# Side-chain swaps in a minibinder against a Streptomyces metalloprotease

The target is a metalloprotease from Streptomyces, possibly a single domain of the enzyme.

Target sequence: MPARESTAAAVDYVLSIEYDIANLSPSGGSLTITAGGPCVEDGQRDFTVNDVRDAWPSWNDRISSFQGFNTCDVNHYEHQVRNGGDTTGPKRSMTTMGDMSNKTTGLTFG

Starting minibinder: MTLRERARAYAERVAEALRAELGVEIHISDHESDDPRVSVQILVYRPGGRVLLAAFVPADPDGSVSLRLSDGRTVDTVDEIAEAIRAAQ

This is the structural model for those sequences.
């Protein structure tokens, strides 16, 4: 058995950076969402944030632009993901989010 | 100086070196993250306003460059960051 040495973990792929202000501007603050791996471009949902309030309560109804990373398309939901409602649909990025601006509670990544 | 202030100062030095070497638009910003080990974000923009690459400075920098890139890599030198930027362009 090798080794007392710990296994190096490749963790923290960025799925998206979410912005309070349009046009991917960091001046209003940003939220970085990560996972242990990238999205797979196979049309399936890879990751879910059912409700941003669970981990980042100050980010509810605040997102106005975003960019996906690591091949993630990001869908933004007006309500918790399990409850549905209006969404942006999956997008790689949006510099403006129209009617969904400042309305996001749930996100999925695929 | 707080840990965040030290991380910011380090990020500013990195950004200045990258601007000098590559001429790219860089912004340094605060952010929230599900990873408490990082504190300051370096955003590298391509023309047209999309982010080409993000780099994240550790919450407790120790004088060596050890940054997490948005693709999950950890890099130790400004040259490695510059190479990642060029590859992403």
């Amino acid at each position: 058995m090798p080794a007392r040495e710990s296994t190096a973990a490749a963790v923290d792929y960025v799925l998206s950076i979410e912005y309070d202000i349009a046009n991917l501007s960091p001046s209003g603050g940003s939220l970085t969402i990560t996972a242990g791996g990238p999205c797979v471009e196979d049309g399936q949902r890879d990751f879910t944030v059912n409700d941003v309030r669970d981990a980042w309560p100050s980010w509810n109804d605040r997102i106005s632009s975003f960019q996906g990373f690591n091949t993630c398309d990001v869908n933004h939901y007006e309500h918790q993901v399990r409850n549905g409602g209006d969404t942006t649909g999956p997008k790689r990025s949006m510099t403006t989010m129209g009617d969904m601006s400042n309305k996001t509670t749930g996100l999925t990544f695929g | 100086m707080t840990l965040r202030e030290r991380a910011r100062a380090y990020a500013e030095r990195v950004a200045e070196a990258l601007r000098a070497e590559l001429g790219v638009e860089i912004h340094i910003s605060d952010h929230e993250s599900d990873d408490p080990r990082v504190s300051v974000q370096i955003l590298v923009y391509r023309p047209g306003g999309r982010v080409l690459l993000a780099a994240f400075v550790p919450a407790d920098p120790d004088g060596s460059v050890s940054l997490r890139l948005s693709d999950g890599r950890t890099v130790d030198t400004v040259d490695e960051i510059a190479e990642a930027i060029r590859a992403a362009q």

All structures and outcomes described here come from computation, not experiment.

## Round 1: D34N and A54N

Binder loop residue D34 hydrogen bonds to target T34 and rests against target W56, while strand residue A54 grazes target I17. With both changed to asparagine, the variant comes out behind in the prediction and is dropped. No reliable binding arrangement emerges. Position 34 may need its carboxylate, or an amide may suit nonpolar I17 poorly.

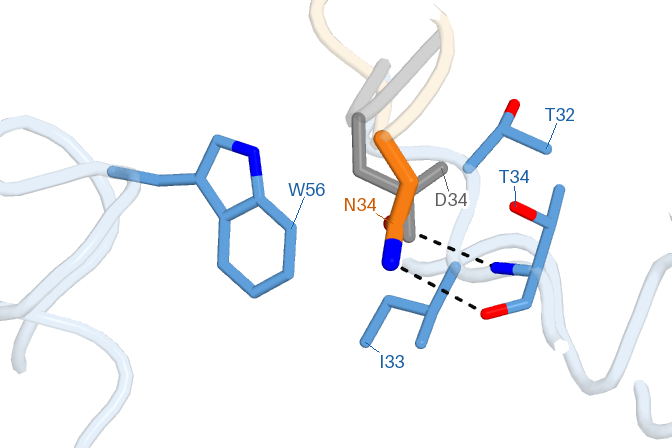
D34N near target T32, I33, T34 and W56, with the old side chain gray, the new one orange and target residues blue. The close-ups each come from a single predicted structure, whose polar contacts are dashed; the text counts only contacts that most of the models share.

## Round 2: H31N and S64P

Both swaps fall in binder loops. H31 brushes target S30 and T32, and S64 has no lasting contact. The pair outperforms the start in silico and becomes the working design.

N31 fits against target L31 and T32 and hydrogen bonds to the T32 backbone, although binder S70 loses its backbone bond to target V14. The compact amide may suit this strand better than a ring, but P64, still without contacts, could help by stiffening its loop.

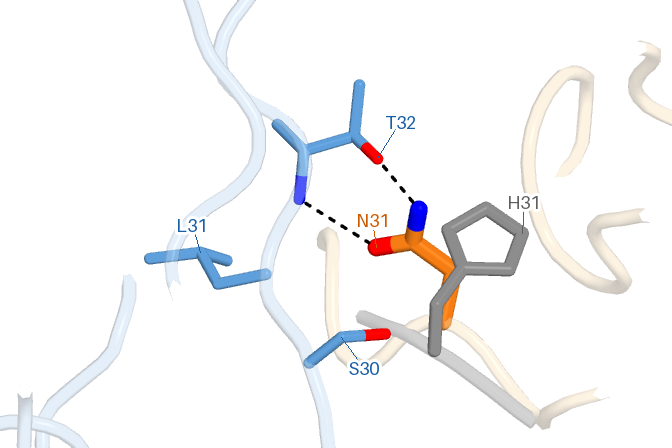
H31N beside target S30, L31 and T32.

## Round 3: V38L and Q41R

The binder's V38 lies in a loop with no regular partner, and Q41, on a strand, hydrogen bonds to target T32. Predicted affinity is much lower with these swaps, and the working design stands. The complex cannot be modelled with confidence. A long, charged arginine plausibly fails to reproduce glutamine's bond, though leucine may share the blame.

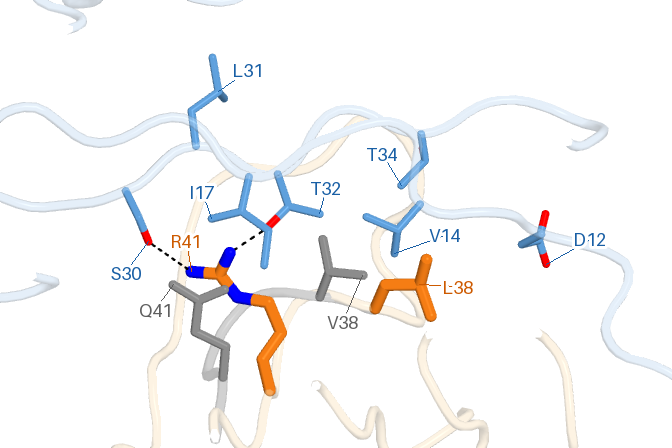
Q41R and V38L with target D12, V14, I17, S30, L31, T32 and T34.

## Round 4: S29L and S33I

Two binder serines become hydrophobic: strand residue S29, in slight contact with target S30, and loop residue S33, which skims target W56. The variant underperforms badly in silico and is discarded, with no dependable placement on the target. Branched side chains may be too bulky where the binder runs along the target's strand.

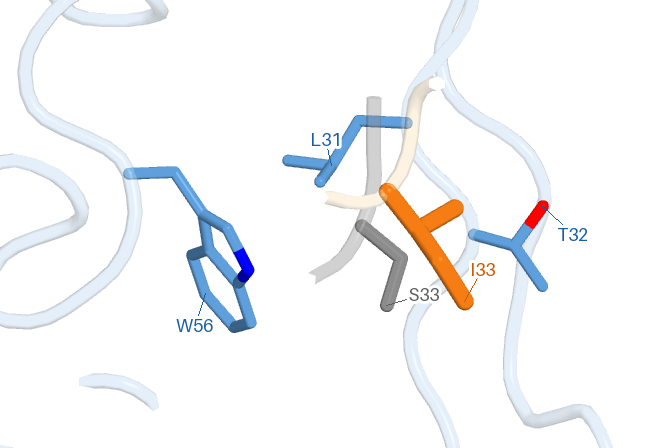
S33I near target L31, T32 and W56.

## Round 5: L3D and S39R

Neither L3, in the binder's first helix, nor loop residue S39 holds a steady contact with the target. The charged replacements come out ahead in the prediction, and both enter the working design.

Neither gains a steady partner, while binder H27 loses its packing against target P26 and binder N31 its packing against target L31. The contacts do not explain the gain.

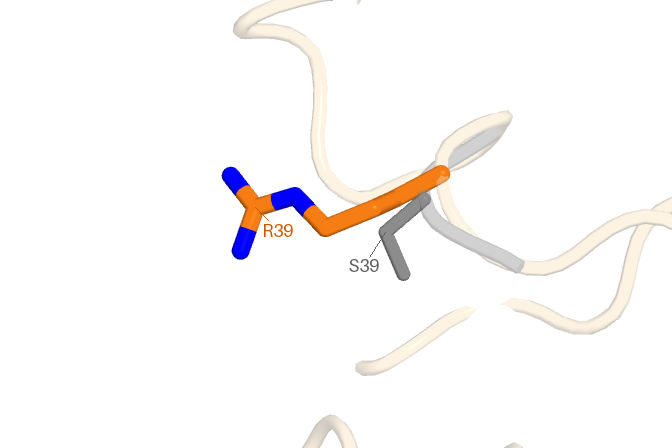
S39R, with no target residue close enough to be drawn.

## Round 6: D30M and V51L

In the binder's loops, D30 lightly touches target S30, while V51 sits against target F69 and hydrogen bonds through its backbone to target Q67. The swaps put the variant far behind in the prediction, so neither is kept. Its position on the target is uncertain. Leucine's longer reach might displace the backbone from Q67, but the effect of methionine cannot be separated out.

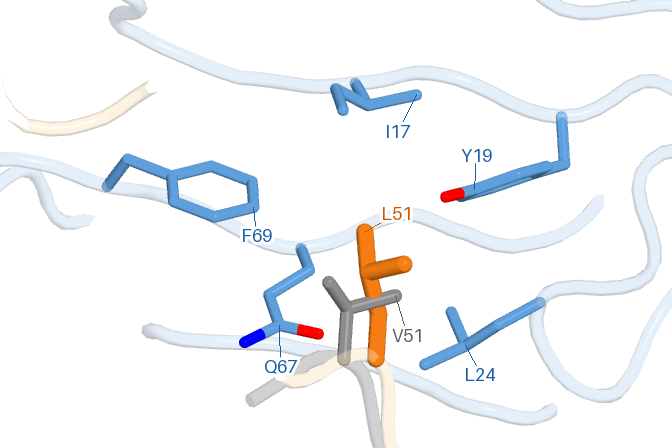
V51L among target I17, Y19, L24, Q67 and F69.

## Round 7: E32L and D35N

Binder loop residue E32 forms a salt bridge with target R62, packs against and hydrogen bonds to target W59, and pairs backbones with target S30. Nearby binder D35 leans on target V11. Predicted affinity is far lower, and the pair is rejected. No trustworthy complex results. Both swaps remove a negative charge, and leucine's inability to pair with R62 is a likely cost.

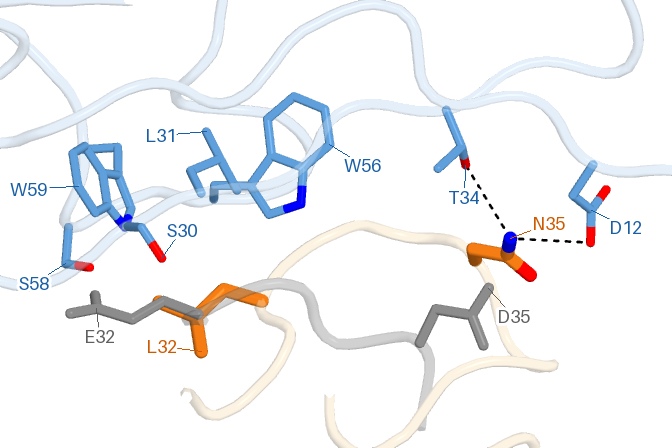
E32L and D35N with target D12, S30, L31, T34, W56, S58 and W59.

## Round 8: F56M and V65T

F56, on the binder's third strand, lies against target V14 and T32, and loop residue V65 has no consistent contact. This variant outperforms the working design in silico and replaces it.

M56 packs against target D12 and V14, T65 remains without a partner, and the binder shifts. Binder H27 returns to target P26, and binder S29 hydrogen bonds to the side chain and backbone of target S30. In exchange, binder N31 gives up a hydrogen bond to target T32, and binder E32 loses its bonds to target S30 and W59. Flexible methionine may permit a seating that the rigid ring prevented, though T65 could contribute.

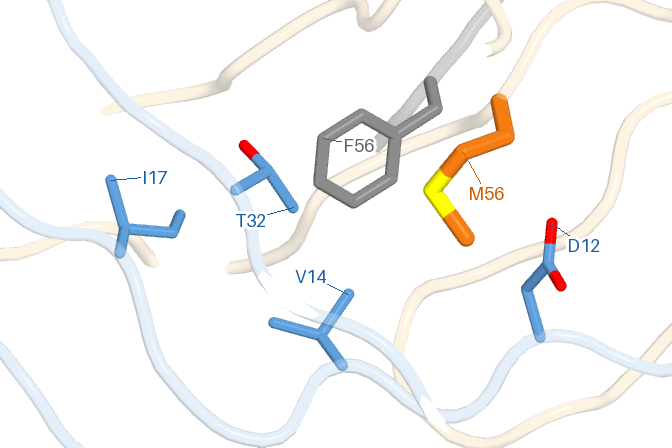
F56M with target D12, V14, I17 and T32.

## Round 9: N31H and R39K

In the shifted arrangement, binder N31 nestles against target L31, T32 and W56 and hydrogen bonds to the T32 backbone. Binder R39 now forms a salt bridge with target D12. With histidine and lysine in these loop positions, the design falls well behind in the prediction and is set aside.

H31 bonds to and packs against T32 alone, and K39 loses D12. The binder moves again: its E32 regains bonds to the target's backbone and W59 but parts from R62, and its S29 releases the backbone of target S30. Matching charge at position 39 apparently cannot preserve this network when both side chains change shape.

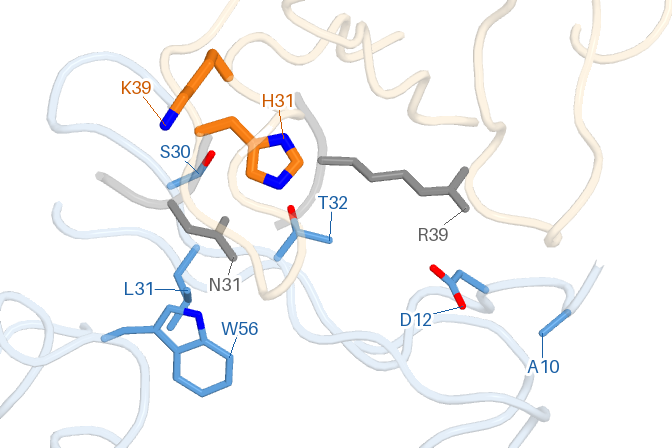
N31H and R39K near target A10, D12, S30, L31, T32 and W56.

## Round 10: Y45L and A54G

On the binder's strands, Y45 hydrogen bonds to target Y19 and packs against it and target P26, while A54 just reaches target V14. The variant underperforms by a wide margin in silico and is not retained. The prediction finds no convincing fit. Leucine lacks tyrosine's ring and hydroxyl, and glycine may loosen its strand.

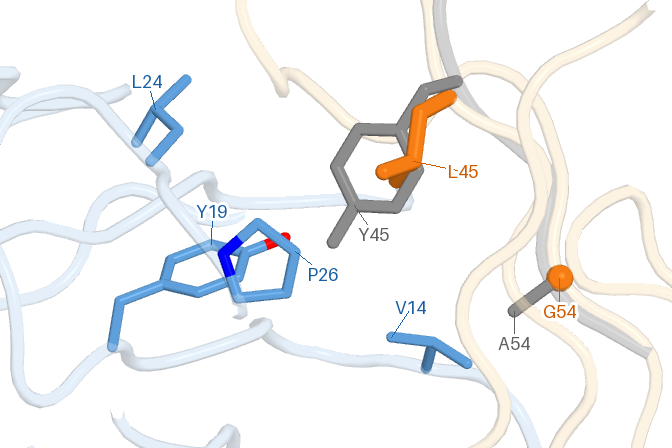
Y45L and A54G, laid onto the earlier design's pose, with target V14, Y19, L24 and P26.

## Round 11: E32R and V38I

Binder E32 now hydrogen bonds to target S58 alongside its salt bridge with R62, and binder V38 grazes target W56. These loop swaps leave predicted affinity much lower and the working design unchanged. The binder has no reliable placement. Arginine would bring a positive charge toward R62, probably a larger disturbance than isoleucine's extra carbon.

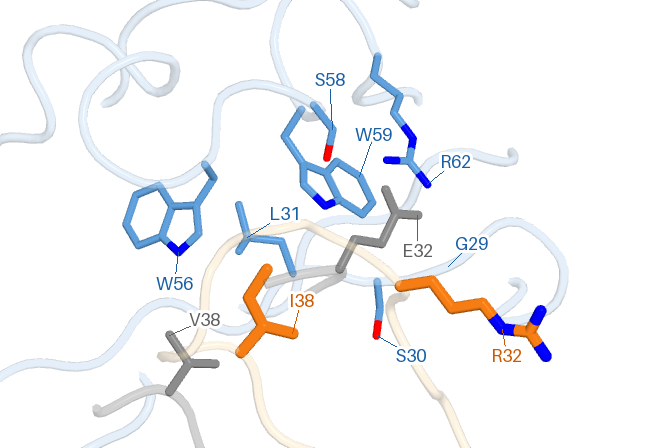
E32R and V38I with target G29, S30, L31, W56, S58, W59 and R62.

## Round 12: E32K and S33L

Lysine replaces the binder glutamate that engages target S58 and R62, and leucine replaces the adjacent serine, which brushes target A55 and W56. The pair comes out far behind in the prediction and is dropped, with the binding geometry unresolved. Charge reversal is again a suspect, as is added bulk at position 33.

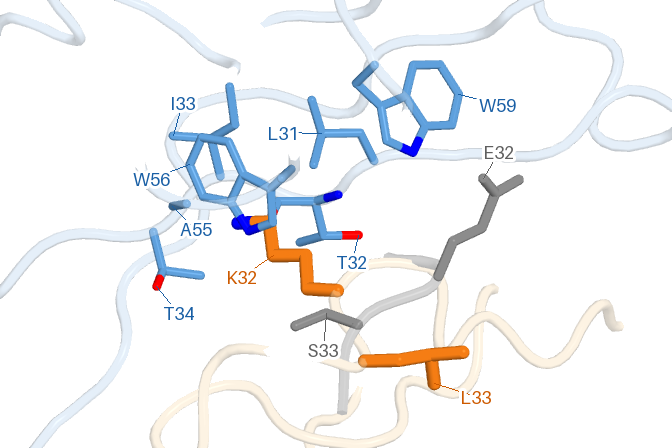
E32K and S33L, laid onto the earlier design's pose, near target L31, T32, I33, T34, A55, W56 and W59.

## Round 13: E32K and Y45W

Here the same lysine swap, at the binder's contact with target S58 and R62, accompanies tryptophan in place of the tyrosine that meets target Y19 and P26. In silico the variant underperforms severely, and it goes no further. No credible complex is obtained. Tryptophan is aromatic but wider and has no hydroxyl, so both contact sites may suffer.

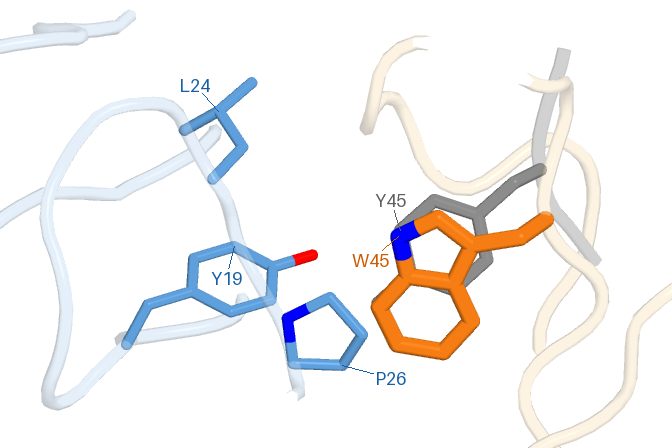
Y45W beside target Y19, L24 and P26.

## Round 14: E32W and Y45M

The same binder positions change, with tryptophan at the site facing target S58 and R62 and methionine at the site facing target Y19 and P26. Predicted affinity is again far lower, so the working design holds. The binding mode is uncertain. Neutral and positive replacements for E32 have all fared poorly, suggesting that the acid itself matters, although every one had a companion swap.

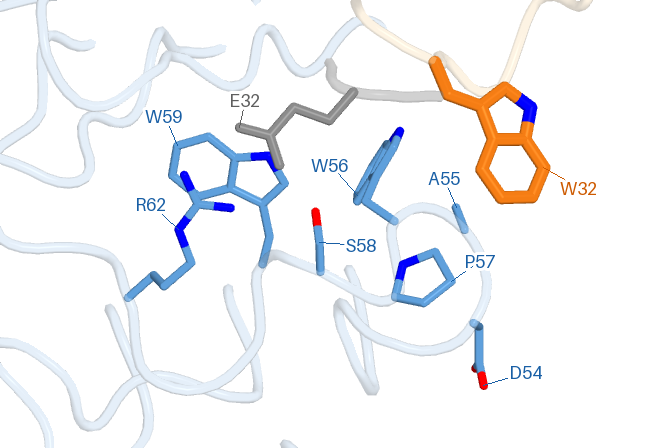
E32W, laid onto the earlier design's pose, with target D54, A55, W56, P57, S58, W59 and R62.

## Round 15: L43Y and D71K

Binder strand residue L43 makes a hydrophobic contact with target I17, and loop residue D71 skims target Y13 and N70. The variant lands far behind in the prediction and is discarded. It cannot be placed with confidence. Tyrosine may overfill the space beside I17, while the charge reversal at 71 has no obvious explanation in the contacts as a cause of harm.

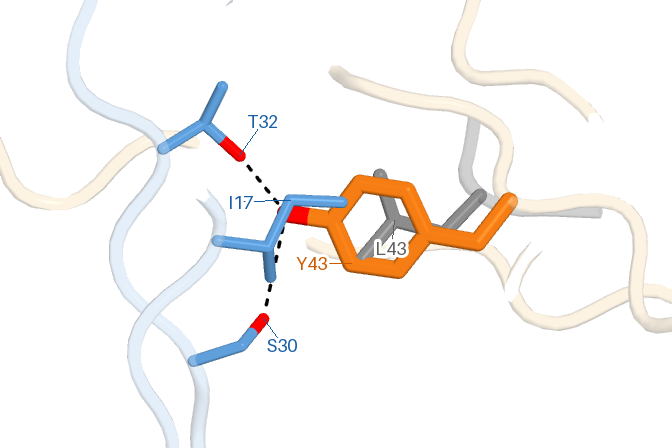
L43Y near target I17, S30 and T32.

## Round 16: Q41N and G72Y

Binder Q41 both hydrogen bonds to and rests on target T32. Binder G72, on another strand, lies at the fringe of target V11, D12 and Y13. The swaps underperform heavily in silico and are not carried forward.

The shorter N41 still touches T32 but loses the bond, and Y72 packs against Y13. The binder shifts, breaking the backbone bond between its S70 and target V14, which the working design had recovered. The new aromatic contact seems not to repay the lost hydrogen bonds.

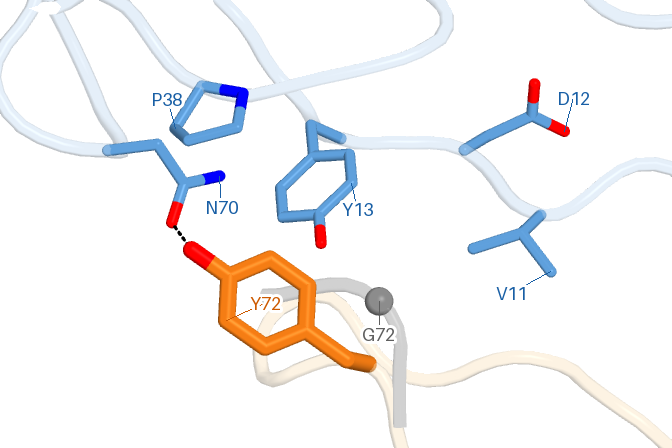
G72Y with target V11, D12, Y13, P38 and N70.

## Round 17: N31D and G72S

Aspartate replaces binder N31, which contacts target L31, T32 and W56, and serine replaces the glycine bordering target V11, D12 and Y13. Predicted affinity is much lower, and the working design is retained.

D31 hydrogen bonds to target S30 and T32 but loses asparagine's packing, and S72 touches Y13. As the binder shifts, its residues 30 and 32 gain backbone bonds to the target, but the salt bridges to target R62 and D12 both break. Aspartate cannot donate a hydrogen bond as the amide does, which may favor this other seating. A side chain at 72 might also push the binder aside.

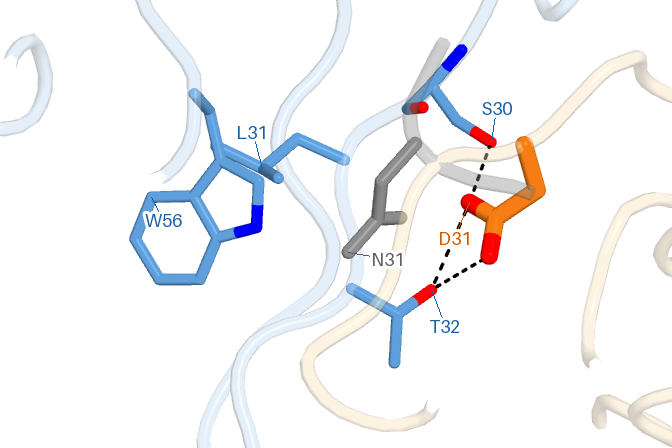
N31D beside target S30, L31, T32 and W56.

## Round 18: E16D and A55V

Binder E16, in the first helix, and A55, on the third strand, have no sustained contact with the target. The pair comes out ahead in the prediction and becomes the working design. Neither new residue engages the target steadily, so the contacts leave the gain unexplained. Valine's preference for strands could help indirectly.

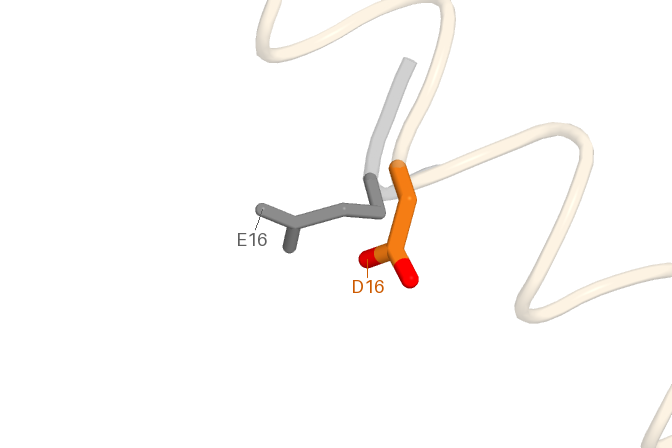
E16D, with no target residue near enough to be drawn.

## What this target wants from a binder

The best design comes from round 18 and carries L3D, E16D, H31N, S39R, A55V, F56M, S64P and V65T. It comes out far ahead of the start in the prediction, with a confidently modelled interface.

Final sequence: MTDRERARAYAERVADALRAELGVEIHISDNESDDPRVRVQILVYRPGGRVLLAVMVPADPDGPTSLRLSDGRTVDTVDEIAEAIRAAQ

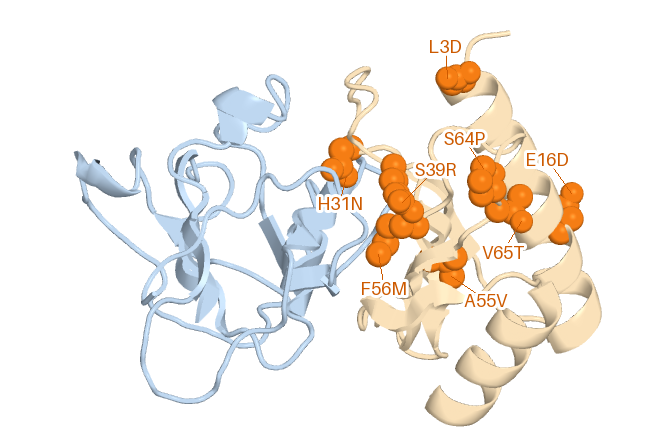
The final complex, with the target pale blue, the binder pale orange and side chains that differ from the start as orange spheres.

Because swaps came in pairs, each positional preference is an inference. Along the target's S30 to T32 strand, the predictions favor specific polar groups on the binder: serine at 29, asparagine at 31 and glutamine at 41. Beside these, they favor glutamate at 32 to meet target S58 and R62.

On the more hydrophobic surface, they favor moderate bulk: binder L43 and V51 against target I17, V51 also against F69, and M56 against V14. Binder Y45 supplies a ring for target P26 and a hydroxyl for Y19. Binder R50 bonds to target S93, while the backbones of binder V51 and S70 bond to target Q67 and V14. Arginine at 39 is favored too, although its salt bridge with target D12 is not a steady feature of the final model.

The predictions argue against removing or reversing the charge at 32, replacing Y45, enlarging positions 29, 33, 38, 43, 51 or 72, and trading the salt bridge with target R62 for extra backbone hydrogen bonds.